Minibinder design against an Acidimicrobiaceae BFN domain

The target was a BFN domain-containing protein from Acidimicrobiaceae, and the sequence used may be just one domain of it.

Target sequence: MVEVEVAGVKVDLRSNSPVLLLQELSTPYRVVPIFIGVPEANAIDLAIANVDPPRPLTHDLACTFLEVLDAQISQVVVTEVRNGTYYAEVTLVANGIEHRISARPSDSVALAIRSGASIFIDEAIMNAEGTVFDETQADSGPQVQQEEIVGEFRDFLKSIRPEDFSD

The site had two parts. One was the target's C-terminal stretch, with hydrophobic I149, F153, F156, I160 and F165 among polar residues such as Q146 and D164. The other ran across E5, L25, Y29, N50 and the segment around S115. The binder had 70 residues, with its first helix spanning both parts and its second lying along the C-terminal stretch.

Starting binder: SASSAAARAARRRRQRIRRELKRFKRRLKRLEDIMRENGSGSEEQIEQLEEAQEVIDFLLDRLEEVARRR

Predicted starting complex, target first:
Amino acid sequence: MVEVEVAGVKVDLRSNSPVLLLQELSTPYRVVPIFIGVPEANAIDLAIANVDPPRPLTHDLACTFLEVLDAQISQVVVTEVRNGTYYAEVTLVANGIEHRISARPSDSVALAIRSGASIFIDEAIMNAEGTVFDETQADSGPQVQQEEIVGEFRDFLKSIRPEDFSD
Amino acid sequence: SASSAAARAARRRRQRIRRELKRFKRRLKRLEDIMRENGSGSEEQIEQLEEAQEVIDFLLDRLEEVARRR
């Protein structure tokens, strides 16, 4: 299994459809593009941006159900591709028992981001469908990127409080 | 129990902080890998990227300790 993160959601200009980009966490940083629906793309974008909608979306509500039932998502895995359709599996742990649930990659990722679960892709899929590229190419060199990231990190540190690290 | 609205809000805030810290670490790690592969960063710049990641690891460990106490 290859661990990945969400690199972003982009609109494919040919089809005008959202594309979820899943990128592996180490060299060579391959990216797998997965076409998804607009509602799921919105749910993923909001989660990445840490934006709370006025009312919970379906994915937020689903996470609340898990919390109330004392269940946890331990991982999500993109398990196969058949005829251009990607399949995923969500692993829930409740009362020490694992439950593996088939789901769309889009929903699985939306839930994983909200719950903090790791996201994986089967290695065969990464080998077959992954490409080495950066669709959001930075126009700046590594030194400028470092200054931007470090600056953003320092600003983020100003937003956290000592209470966040205690009960 | 952790079912109260205030406890859930605090848990969600900690989860968001954890998520942001992990994202910063991955961005710094990727940049470090690029600099090392291309030979494009000074030793000092690479060391600064590593130090930032160590700060992130420290903060993530603190958040994990809070989660374990529940």

All complexes here were modeled, so the structures and binding outcomes are predictions, not measurements. Each step edited the best design up to that point, called the reference, and was compared with it.

Step 1. With E20->Q/Q45->N, predicted affinity was higher. In the first helix, E20 had hydrogen-bonded to target N50, whereas Q20 bonded to the backbone of target I48 and rested against N50 and F156. An amide can donate a hydrogen bond to a backbone carbonyl, which a charged carboxylate cannot. In the second helix, N45 kept the backbone hydrogen bond to target Q146 and added packing against it. Either edit could have supplied the gain, and both entered the reference.

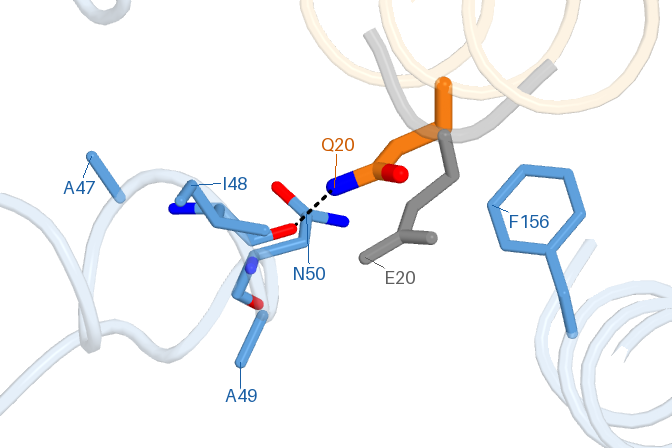
E20->Q near target I48, N50 and F156, with the old side chain gray, the new one orange and target residues blue. The close-ups each come from a single predicted structure, whose polar contacts are dashed; the discussion ignores those that don't recur across predictions.

Step 2. L59->W left computed binding about the same. Leucine and tryptophan both lay against target F165 from the second helix, so the larger ring apparently offered little that leucine did not. L59 stayed.

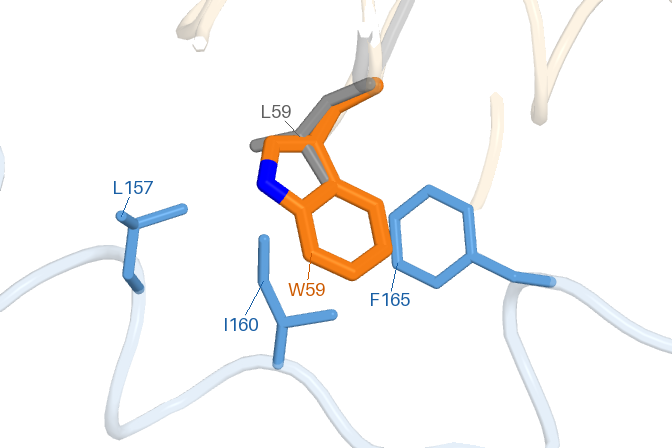
L59->W beside target L157, I160 and F165.

Step 3. After R23->Q, predicted affinity was essentially unchanged. The first-helix arginine had hydrogen-bonded to the backbone of target V6, while the shorter glutamine only grazed target I48. Binder R19 also shifted from target R114 and G116 to N50. The V6 bond seemed dispensable, but the edit was not kept.

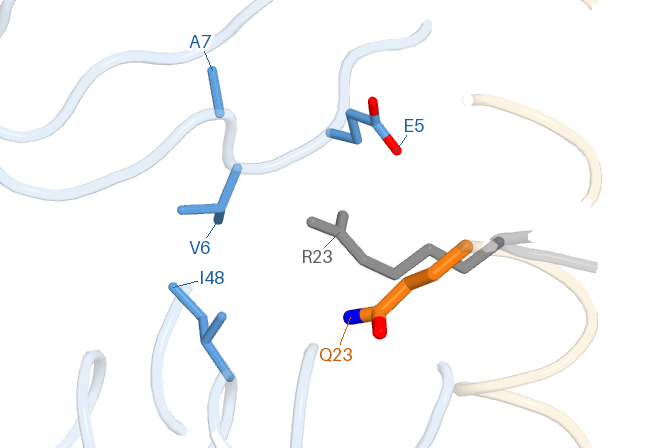
R23->Q near target E5, V6, A7 and I48.

Step 4. R70->N made no real difference to computed binding and was dropped. The binder's last residue hardly reached target D167 in either form. Neighboring R69 lost its salt bridge to D167, suggesting that this pairing of chain ends mattered little.

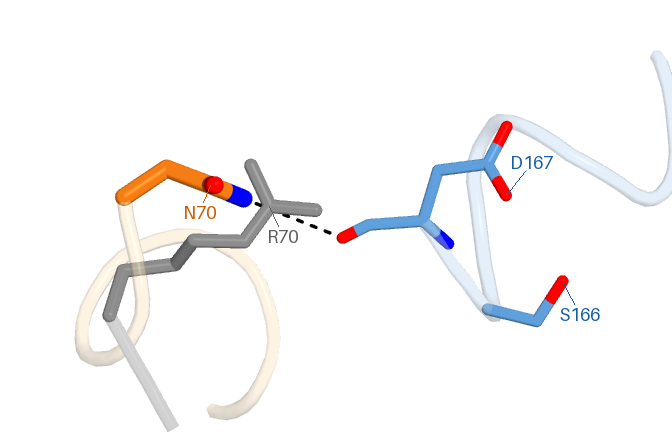
R70->N near target S166 and D167.

Step 5. R69->N was predicted to bind about as tightly as the reference. At the end of the second helix, asparagine gave up the salt bridge with target D167 and only brushed it. As in step 4, the loss had no evident cost, perhaps because water competes well for exposed charges. R69 was retained.

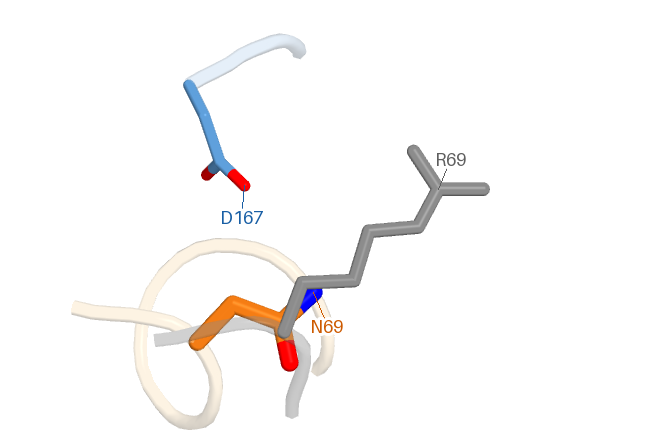
R69->N beside target D167.

Step 6. Predicted affinity held level with R62->W. Like the arginine, this second-helix tryptophan leaned on target F165, and it also hydrogen-bonded to that residue's backbone. The extra bond brought no clear benefit, and the reference stood.

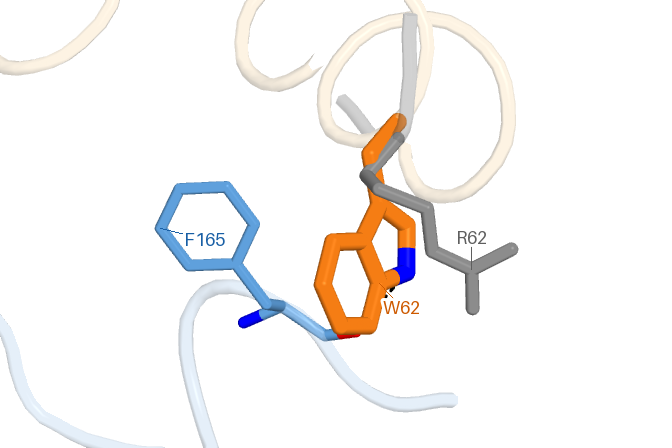
R62->W beside target F165.

Step 7. L21->E/N45->L was predicted to bind far more weakly and was discarded. L21 had packed from the first helix against target F156, but glutamate made no lasting contact. L45 touched target Q143 in place of the hydrogen bond and packing with Q146, and binder R13 lost its bond to the backbone of target S159. A charge beside an aromatic ring in a hydrophobic patch was a plausible cause, though the two edits were not tested separately.

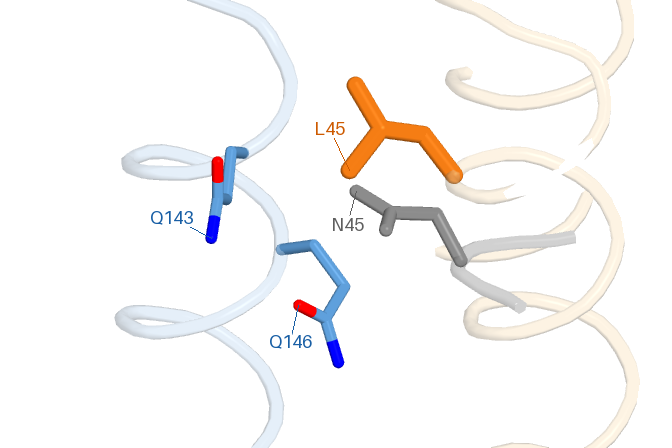
N45->L near target Q143 and Q146.

Step 8. With R26->F, computed binding went up sharply. The first-helix arginine had formed a salt bridge with target E5 and lain against E5 and L25. Phenylalanine kept that packing and extended it to target Q23 and Y29, while binder R19 took over the salt bridge and gave up its backbone bonds to target I113 and R114. The ring probably covered the L25 and Y29 surface better than a flexible, charged chain, without leaving E5 unpaired. This design became the reference.

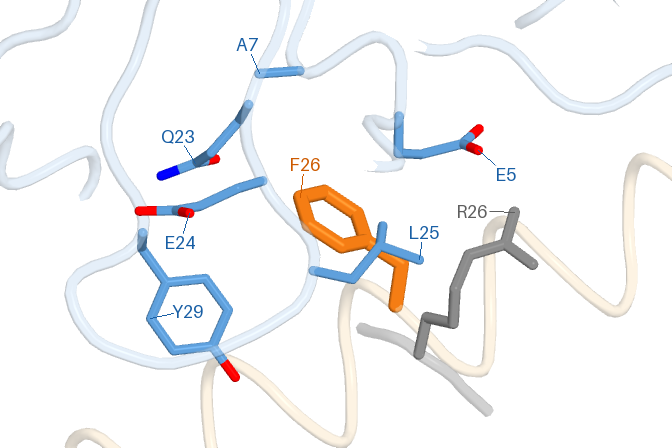
R26->F among target E5, Q23, L25 and Y29.

Step 9. E44->A/Q48->E left predicted affinity about where it was. Position 44, in the second helix, had no persistent target contact before or after. E48 preserved the glutamine's hydrogen bond to target Q146 and its packing on V150, and added a salt bridge with target R154. The new charge pair gave no net advantage, and neither edit was kept.

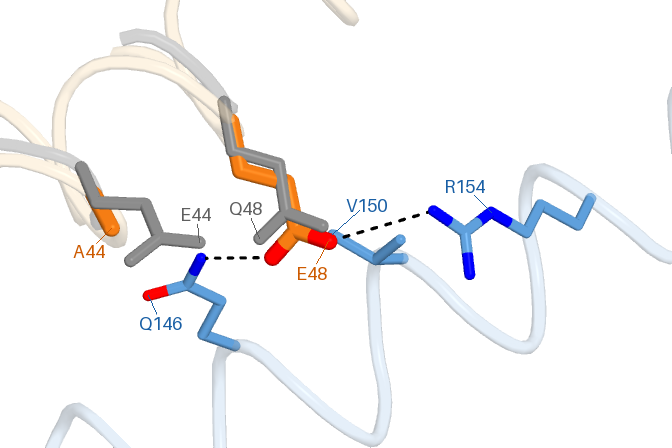
Q48->E/E44->A, with target Q146, V150 and R154.

Step 10. Computed binding hardly moved with R19->N/I34->L, both in the first helix. N19 traded the salt bridge with target E5 for hydrogen bonds to the backbone of target I113 and R114. L34 reached target E135, where isoleucine had made no stable contact. Binder R23 now paired with E5, which may have compensated for the lost arginine. The pair was set aside.

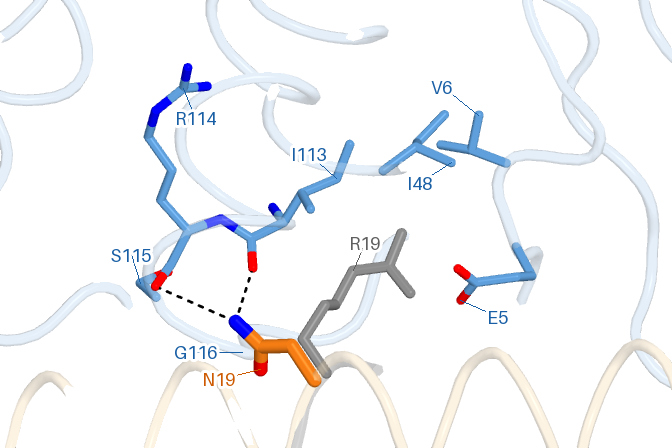
R19->N near target E5, I113 and R114.

Step 11. M35->Y gave a similar predicted affinity. Late in the first helix, methionine had rested on target P142, Q143 and Q146. Tyrosine kept P142 and hydrogen-bonded to Q146, apparently an even exchange of packing for a polar contact. M35 remained.

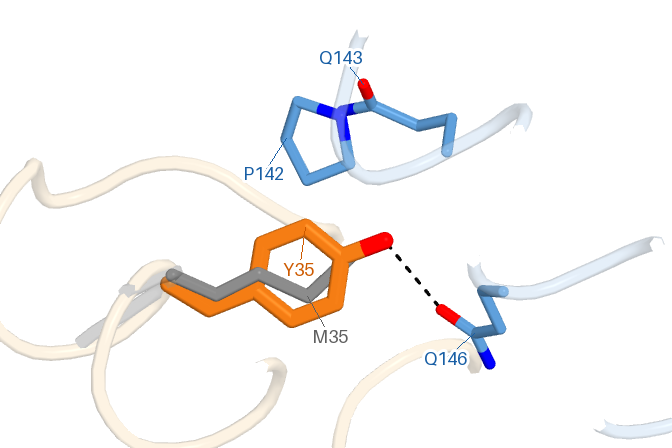
M35->Y beside target P142, Q143 and Q146.

Step 12. V55->I/E64->D, both in the second helix, produced no appreciable change in computed binding. Isoleucine met target F153 just as valine had, and neither acid at position 64 engaged the target consistently. These conservative edits preserved the contacts and were not adopted.

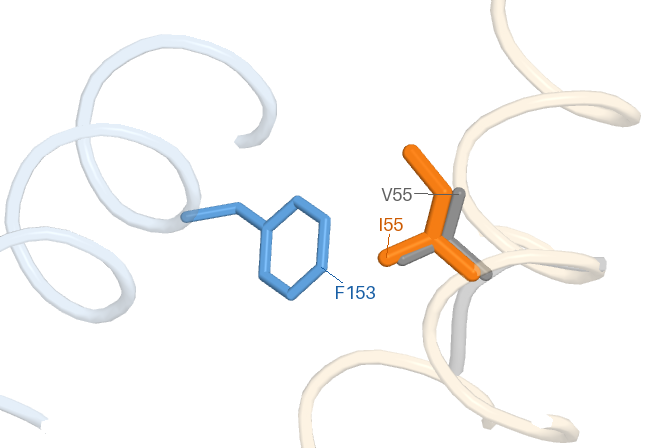
V55->I beside target F153.

Step 13. I56->A was predicted to bind much as the reference did. Alanine still touched target F153 from the second helix, and binder V55 gained contact with target L157. Neighbors may have made up for the lost bulk. The reference kept I56.

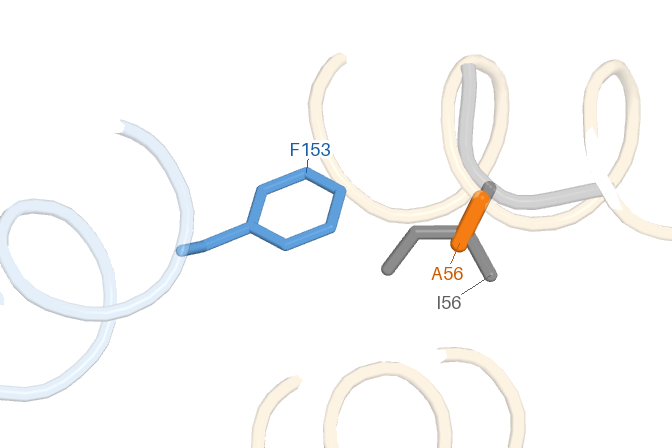
I56->A beside target F153.

Step 14. Computed binding went down with R18->P/Q48->A, and the pair was rejected. P18 lost the arginine's hydrogen bond to the backbone of target G116. A48 lost the Q146 hydrogen bond and V150 packing. Proline tends to distort a helix, which might explain why nearby binder R13 and Q15 also lost contacts with target S159, D164 and S115. Either edit, or both, could have been responsible.

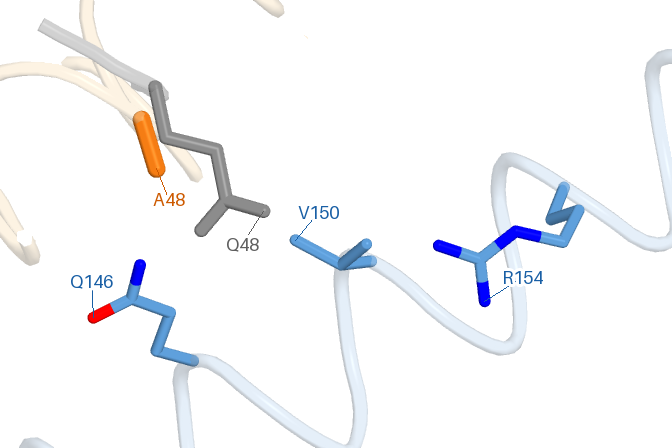
Q48->A near target Q146, V150 and R154.

Step 15. For K29->R, predicted affinity stayed level. The first-helix lysine had only skimmed target Y29, and arginine skimmed both L25 and Y29. The charge was conserved at the margin of the interface, and the edit was not carried forward.

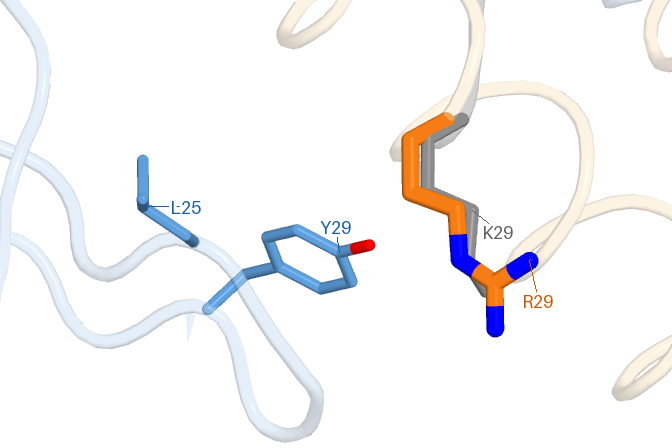
K29->R near target L25 and Y29.

Step 16. With Q48->N/L59->F, predicted affinity was lower, so the reference stayed. The shorter N48 lost the hydrogen bond to target Q146 and the packing on V150. F59 still lay against target F165, but binder A52 lost contact with target F153. Since tryptophan at 59 had been tolerated in step 2, position 48 was the likelier cause, though this was not isolated.

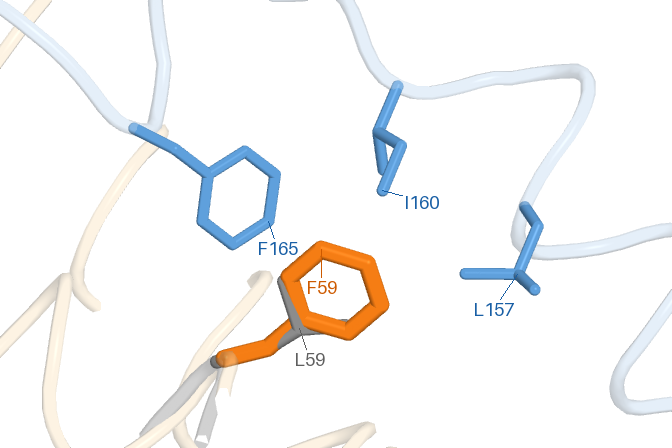
L59->F beside target L157, I160 and F165.

Step 17. A52->N left computed binding roughly unchanged and was not kept. Asparagine touched target F153 from the second helix as alanine had, while binder R62 lost a backbone bond to target F165 and binder R12 gained a bond to target T64. The position appeared to have room for a small polar group.

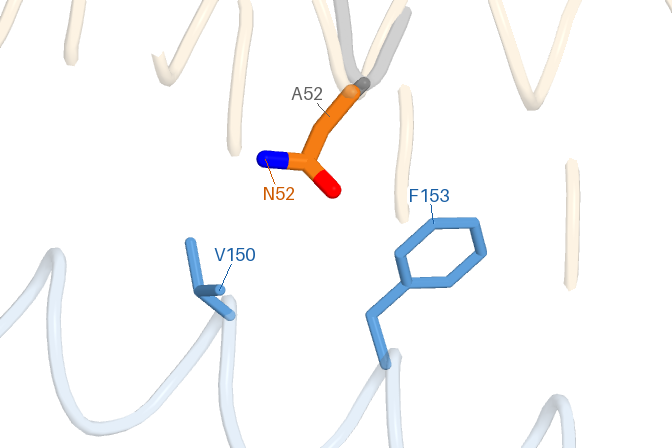
A52->N near target V150 and F153.

The best design overall came from step 8 and carried E20->Q/R26->F/Q45->N. It was predicted to bind far more tightly than the starting binder, with a confidently modeled interface.

Final binder: SASSAAARAARRRRQRIRRQLKRFKFRLKRLEDIMRENGSGSEENIEQLEEAQEVIDFLLDRLEEVARRR

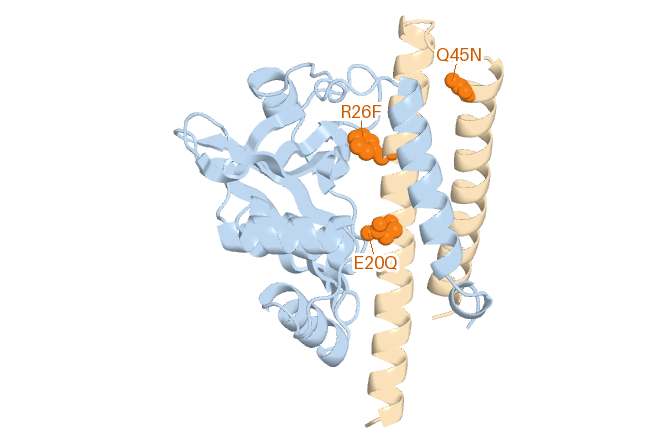
The whole final complex, with the target pale blue, the binder pale orange and side chains that differ from the start as orange spheres.

The predictions favored an aromatic ring at binder position 26, over target Q23, L25 and Y29, with an arginine nearby to pair with target E5. They also favored the amides Q20 and N45 as a pair, and a side chain at 48 long enough to reach target Q146 and V150, either glutamine or glutamate.

The modeled hydrophobic core placed binder I17, L21 and F24 on target F156, positions 52, 55 and 56 on F153, and L59, L63 and V66 on F165. Of these, I17, F24, L63 and V66 were never varied. Extra bulk against F153 or F165 brought no predicted gain, and the salt bridge to target D167 appeared optional. The changes to avoid, each seen only within a double edit, were a charge at 21, leucine at 45, proline at 18 and a shortened side chain at 48.